Target, a SET domain-containing protein-lysine N-methyltransferase from Verrucomicrobiae: MKKDNTVPSESEPCDSKWCEIRQSGIHGRGLFAKRRIPQGTPVIEYVGEKIDKEESDRRGWARIAYAKKTGDAAVYIFTLNDRFDIDGNVPWNAARLINHSCEPNCEAYIDEDAIWIGSLRDIEKGEELFYNYGFDLESWEDHPCRCGAKRCIGYIAGKEYWTELKRRLVRRNSRKETKANGMPRRKKGVKEA

Starting design, a 63-residue minibinder: MKAKEALELAVYALKTFGNNPIMQSIARSLLREFGITAEEIEETRDRRLRRILREYLEEFGRI

Here is the predicted structure of the unmutated complex.
């Protein structure tokens, strides 16, 4: 089931002086700056249930099975350290609502046994907060991106994969436009008619 | 959960989330806890996923 796109509810807290929950034009709800946030600010903690690795595995298995059936790929478990993870699927973790962007303004990091969402640059009042979800390219076509960034690559993918993703996009577009001035994208071993 | 289903979930997790350490841990644990064998992972047609799954089995000492 998709995230709720209805009018924002005041029943879910956002425990940060920097941001608030609003409806996102991209997907469901998101977090938005309620004042200017200087670069390098610890904006909001990613909080939740601290669980050991065995429990994290069981919850992860169940969540992945759910995602496979429904297409809802939201996963709320973050690695904290070698012994524990944080399961952020709780109402008091507003950070779980942060959406992906190809040009993120935030990043997740660990500081003193806590997971923080920190600003990568100055963020103006009213801007939506984003971080890059870090997906690889195994199923990239299944994860279109509508983040709205000017340099959006069109799919949810970690920045380290962008060079390869761009190559794949060029190859795919060349196949779809073989009637244009582009060269056909056929293997050399394939007989030509 | 049966072994076939566990393998399908591990493949799905790796395909969808790749480098995410939590998803790699989940996929690894599915292979370990449900007794996935080298023969079973070789039926995975995606060459990159097969390599990753083999690395996990090597880690467990099963190959």
């Amino acid at each position: 089931m998709k995230k709720d796109n209805t009018v924002p509810s005041e029943s879910e807290p956002c425990d940060s002086k920097w941001c608030e929950i609003r409806q996102s034009g991209i997907h469901g709800r998101g977090l938005f700056a309620k004042r200017r946030i200087p670069q390098g600010t610890p904006v909001i903690e990613y909080v939740g249930e601290k669980i050991d690795k065995e429990e994290s595995d069981r919850r992860g298995w169940a969540r992945i099975a759910y995602a496979k059936k429904t297409g809802d790929a939201a996963v709320y478990i973050f690695t904290l350290n070698d012994r524990f993870d944080i399961d952020g699927n709780v109402p008091w973790n507003a950070a779980r609502l942060i959406n992906h962007s190809c040009e993120p303004n935030c990043e997740a990091y660990i500081d003193e046994d806590a997971i923080w969402i920190g600003s990568l640059r100055d963020i103006e009042k009213g801007e939506e907060l984003f971080y890059n979800y870090g997906f690889d390219l195994e199923s990239w076509e299944d994860h279109p991106c509508r983040c709205g960034a000017k340099r959006c690559i069109g799919y949810i993918a970690g920045k380290e994969y962008w060079t390869e993703l761009k190559r794949r996009l060029v190859r795919r577009n060349s196949r779809k436009e073989t009637k244009a001035n582009g060269m056909p994208r056929r293997k050399k071993g394939v007989k030509e008619a | 959960m049966k072994a076939k289903e566990a393998l399908e979930l591990a493949v799905y997790a790796l395909k969808t989330f790749g480098n995410n350490p939590i998803m790699q841990s989940i996929a690894r644990s599915l292979l370990r806890e449900f007794g996935i064998t080298a023969e079973e992972i070789e039926e995975t047609r995606d060459r990159r996923l097969r390599r990753i799954l083999r690395e996990y089995l090597e880690e467990f000492g099963r190959i």

The site on the target comprised a largely nonpolar helical face (D57, G60, W61, I64, A65, A67, K68), loop and strand residues including A73, V75, I77 and T79, and a more polar, acidic stretch from F135 to H143. Every structure and outcome here was a prediction, with no experimental measurement behind it. The starting design, which could not be placed reliably on the target, served as the first lead. All substitutions were in the binder.

## Mutant 1: P21E, E33N

Both positions lay in helix 2, with no starting contacts to assign. Set against the current lead, the mutant showed superior predicted binding and was carried forward. N33 rested against target W61, and E21 grazed target T79. Removing a proline or a charge beside the indole may have helped the helix settle, but the effects were not separated.

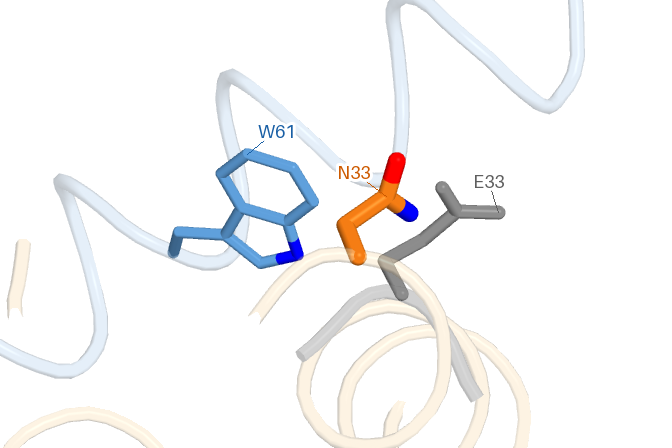
E33N beside target W61, with the old side chain gray, the new one orange and the target blue. Dashes in these pictures mark polar contacts in a single prediction; the text counts only contacts that most of the models share.

## Mutant 2: L9Y, L30A

L9 in helix 1 had touched target I64 and A65, and L30 in helix 2 had met target W61. So edited, the binder was expected to bind far less strongly, and the pair was dropped. No reliable pose remained. Tyrosine may have crowded the target helix, or alanine may have left W61 poorly covered.

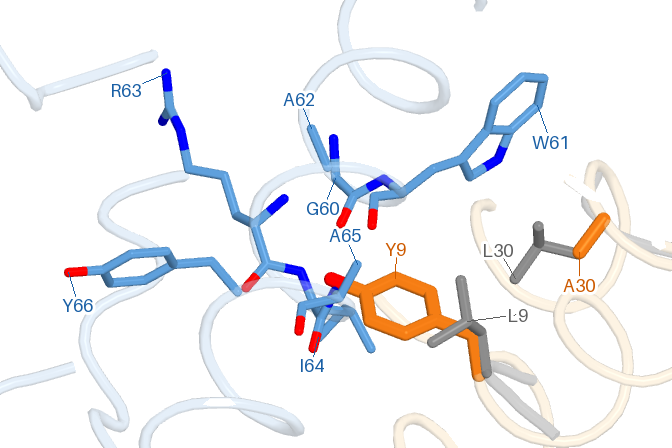
L9Y and L30A laid onto the lead's pose, near target W61, I64 and A65.

## Mutant 3: F17I, L30Y

Loop residue F17 had nestled among target I64, A67, A73 and V75, while L30 had leaned on target W61. Note on this pair: predicted binding fell steeply, and the lead stood. The mutant had no dependable placement. Branched isoleucine may have fitted poorly, or tyrosine may have been too bulky beside the indole.

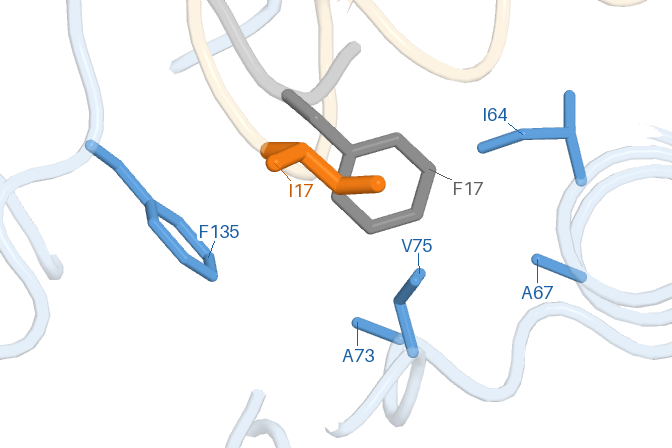
F17I laid onto the lead's pose, among target I64, A67, A73, V75 and F135.

## Mutant 4: Y12F

Y12 in helix 1 had contacted target I64, A67 and K68 and hydrogen-bonded to the A67 backbone. On this prediction, Y12F made binding little different, and it was not kept. Phenylalanine touched the same residues without the hydrogen bond, suggesting that the hydroxyl added little.

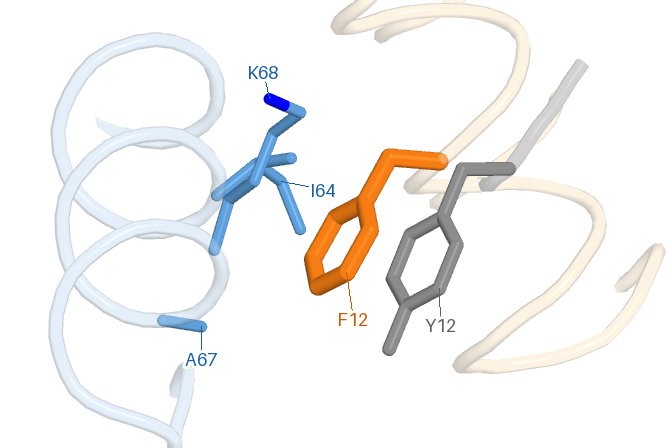
Y12F beside target I64, A67 and K68.

## Mutant 5: F17Q, I26A

F17 had lain against target I64, A67, A73 and V75, and I26 in helix 2 against target G60 and I64. Compared with the current lead, the mutant had superior modelled binding, and both substitutions were kept.

The pose shifted. Q17 touched target A73, while A26 sat on target G60 and made a backbone hydrogen bond to target W61. Binder N19 gained contact with target F135 and backbone-to-backbone hydrogen bonds with target D136 and E138. Shedding bulk plausibly let the binder reseat, though neither substitution could be credited alone.

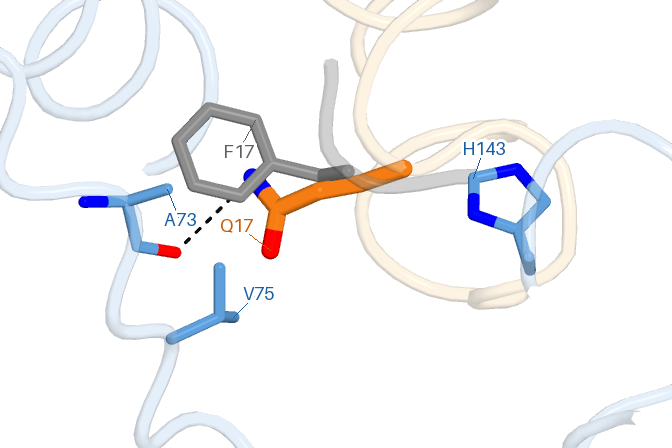
F17Q near target A73, V75 and H143, with the old binder laid onto the new pose.

## Mutant 6: Q24I, F34Y

In helix 2, Q24 had hydrogen-bonded to target D136 and F34 had touched target W61. With these substitutions, the binder was predicted to bind much less strongly, so neither was retained. No credible complex emerged. Isoleucine could not supply that hydrogen bond, and the tyrosine hydroxyl may have lacked room or a partner; either could explain the loss.

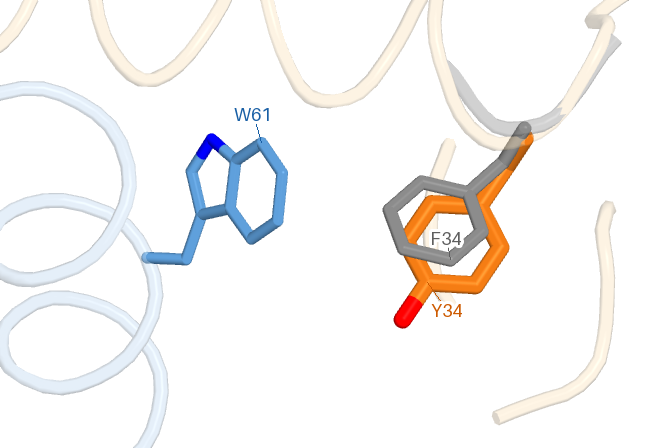
F34Y laid onto the lead's pose, beside target W61.

## Mutant 7: N19L, F34S

Loop residue N19 had touched target F135 and H143, its backbone pairing with target D136 and E138. F34 had flanked target W61. Note on these substitutions: computed binding dropped sharply, and they were discarded. The placement became uncertain. Leucine may have disfavored a loop shape that asparagine allowed, or serine may have given up useful aromatic packing.

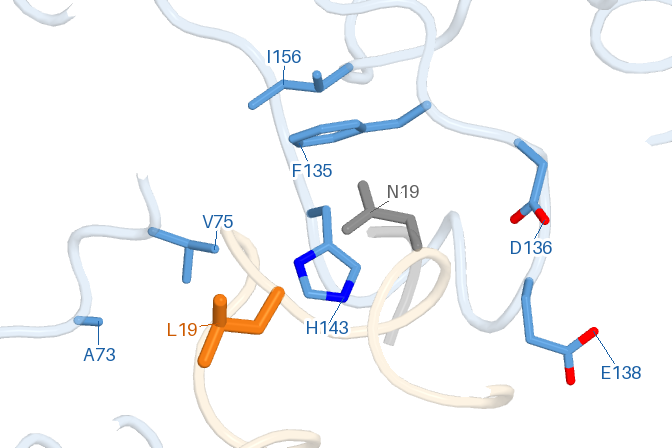
N19L laid onto the lead's pose, near target F135, D136, E138 and H143.

## Mutant 8: L9M, A13G

In helix 1, L9 had met target I64 and A65, and A13 had also met I64. By this prediction, the pair made binding far weaker, leaving the lead unchanged. No trustworthy pose was found. Glycine removed a contacting methyl group and may have loosened the helix, while flexible methionine may have fitted less snugly than leucine.

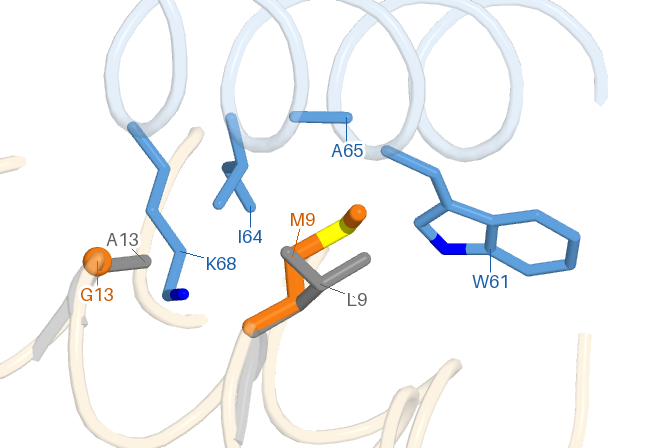
L9M and A13G laid onto the lead's pose, facing target W61, I64, A65 and K68.

## Mutant 9: Y12E, L14W

Y12 had rested on target A67 and K68, hydrogen-bonding to the A67 backbone, and its helix 1 neighbor L14 had brushed target S139. Against the current lead, predicted binding was far inferior, and the mutant was set aside. It adopted a different pose, in which neither new residue held a lasting contact. Losing the ring at 12 or adding bulk at 14 could have displaced it.

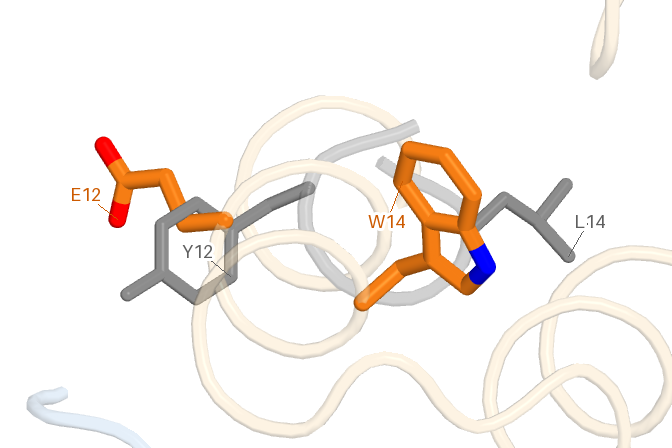
Y12E and L14W, with the old binder laid onto the new pose.

## Mutant 10: Y12F, I52T

Y12 had engaged target A67 and K68, and I52 in helix 4 had leaned on target E138. Edited this way, the binder was expected to bind about as strongly, and the lead stayed. F12 preserved the ring contacts, T52 only skimmed target E138, and binder N19 lost its backbone bond to that residue. These small losses appeared tolerable.

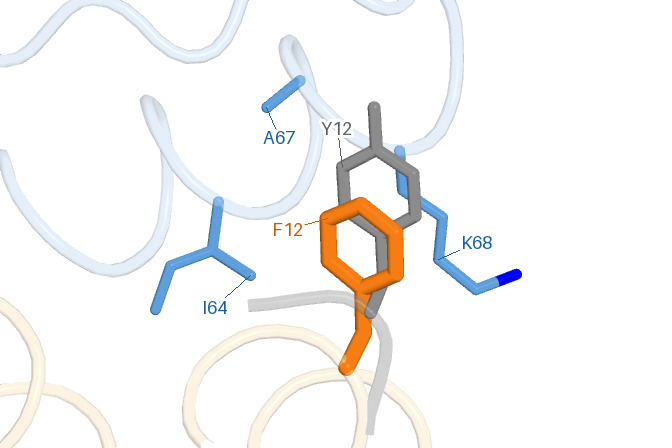
Y12F with target I64, A67 and K68.

## Mutant 11: E55R

E55 in helix 4 had made no persistent target contact. Note on E55R: predicted binding went up, and the mutant became the lead. R55 formed a salt bridge with target E138, although binder N19 lost its backbone bond there. Replacing a negative charge with a long, positive side chain near the acidic loop probably outweighed that loss.

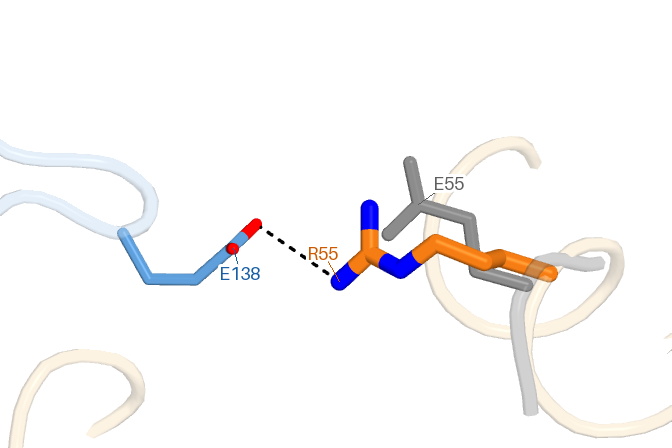
E55R beside target E138.

## Mutant 12: Y12W, K15N

Y12 had held its contacts with target A67 and K68, while K15 in helix 1 had just reached target H143. As modelled, the pair made binding much weaker and was rejected. The binder could no longer be placed reliably. Tryptophan may have been too large, or the lysine's charge may have been useful near the acidic stretch.

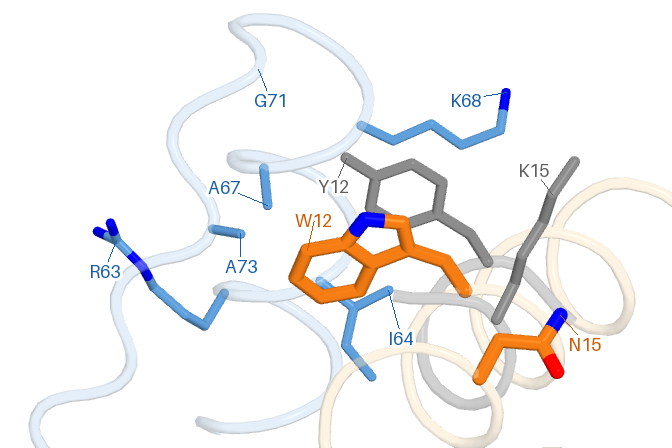
Y12W and K15N laid onto the lead's pose, near target I64, A67, K68 and A73.

## Mutant 13: L9F

L9 had fitted against target I64 and A65. Set beside the current lead, L9F showed far inferior computed binding, so leucine stayed. This substitution alone left the pose unresolved. Tyrosine and methionine had also fared badly here, albeit in pairs, suggesting that leucine's shape mattered beyond its hydrophobicity.

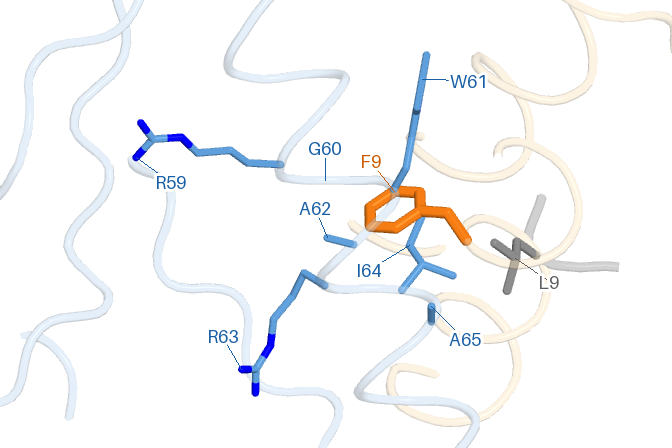
L9F laid onto the lead's pose, facing target W61, I64 and A65.

## Mutant 14: Y12F, I36V

Y12 had touched target A67 and K68 and bonded to the A67 backbone; loop residue I36 had no regular target partner. With both substitutions, the binder was predicted to bind more strongly, and it became the lead. F12 kept the packing, and V36 made no stable contact. The contacts did not explain the gain. Earlier neutral results with Y12F hinted at an indirect role for I36V, which was never tested alone.

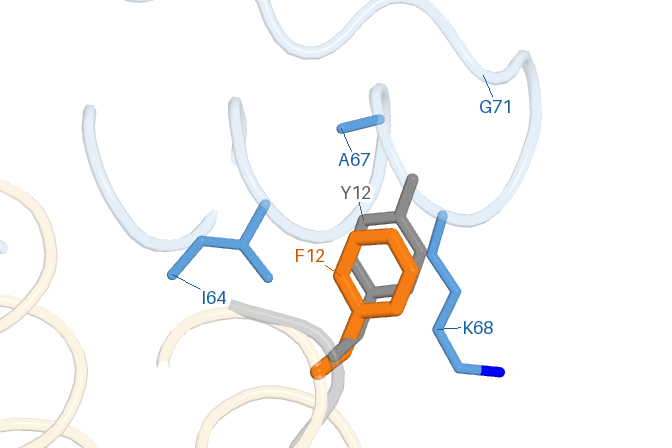
Y12F near target I64, A67, K68 and G71.

## Mutant 15: L31V, E43K

Neither L31 in helix 2 nor E43 in helix 3 had consistently touched the target. Note on the pair: modelled binding fell greatly, and the lead was retained. No convincing pose survived. Interface contacts offered no explanation, though the binder's own fold may have been disturbed.

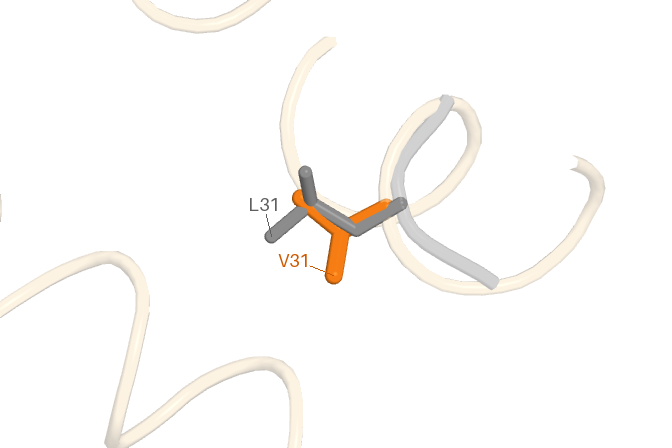
L31V laid onto the lead's pose.

## Mutant 16: E21P, L53V

E21 had hydrogen-bonded to target T79, whereas L53 in helix 4 had no sustained target contact. On this prediction, the pair made binding far weaker and was not adopted. The pose was again indeterminate. Restoring proline removed a hydrogen-bonding side chain, and the result agreed with mutant 1, but valine might also have weakened helix 4.

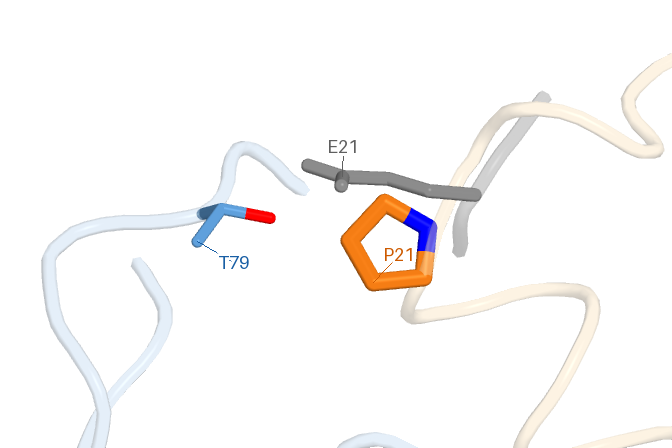
E21P laid onto the lead's pose, beside target T79.

## Mutant 17: E8D

E8 in helix 1 had lacked a regular target partner. Against the current lead, predicted binding was nearly indistinguishable, and E8D was not kept. D8 made glancing contact with target K68, apparently too slight to matter despite the opposite charges.

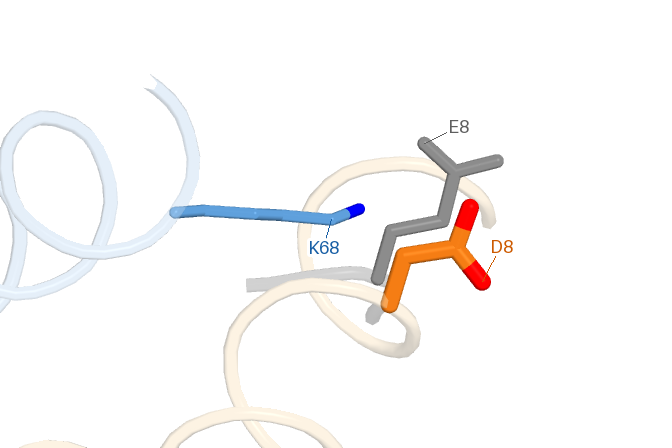
E8D beside target K68.

## Final design

Mutant 14 was the best overall, with a confidently modelled interface and far better predicted binding than the start. It carried Y12F, F17Q, P21E, I26A, E33N, I36V and E55R.

Final sequence: MKAKEALELAVFALKTQGNNEIMQSAARSLLRNFGVTAEEIEETRDRRLRRILRRYLEEFGRI

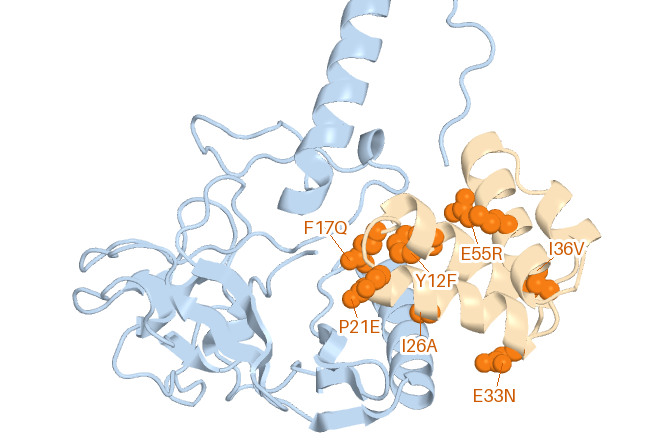
The final complex, with the target pale blue, the binder pale orange and side chains differing from the start as orange spheres.

## What the predictions favored

The predictions favored a close, mostly nonpolar fit over the target helix. Binder L9 and A13 covered target I64, phenylalanine or tyrosine at 12 met target A67 and K68, and a small A26 faced target G60. Binder S29, L30, N33 and F34 surrounded target W61, while binder I22 and M23, never varied, reached target I77 and V75, respectively.

Around that core they favored polar partners: binder Q17 for target A73, E21 for target T79, and Q24 and the N19 backbone for target D136. Positive charge suited the acidic stretch, where binder R55 paired with target E138 and binder R48 with target D142.

The clearest thing to avoid was an aromatic residue at binder position 9. Evidence from paired substitutions, necessarily less certain, also argued against glutamate or tryptophan at 12, glycine at 13, proline at 21, and replacing N19, Q24, L30 or F34. Even helical positions without target contacts could not be assumed safe to change.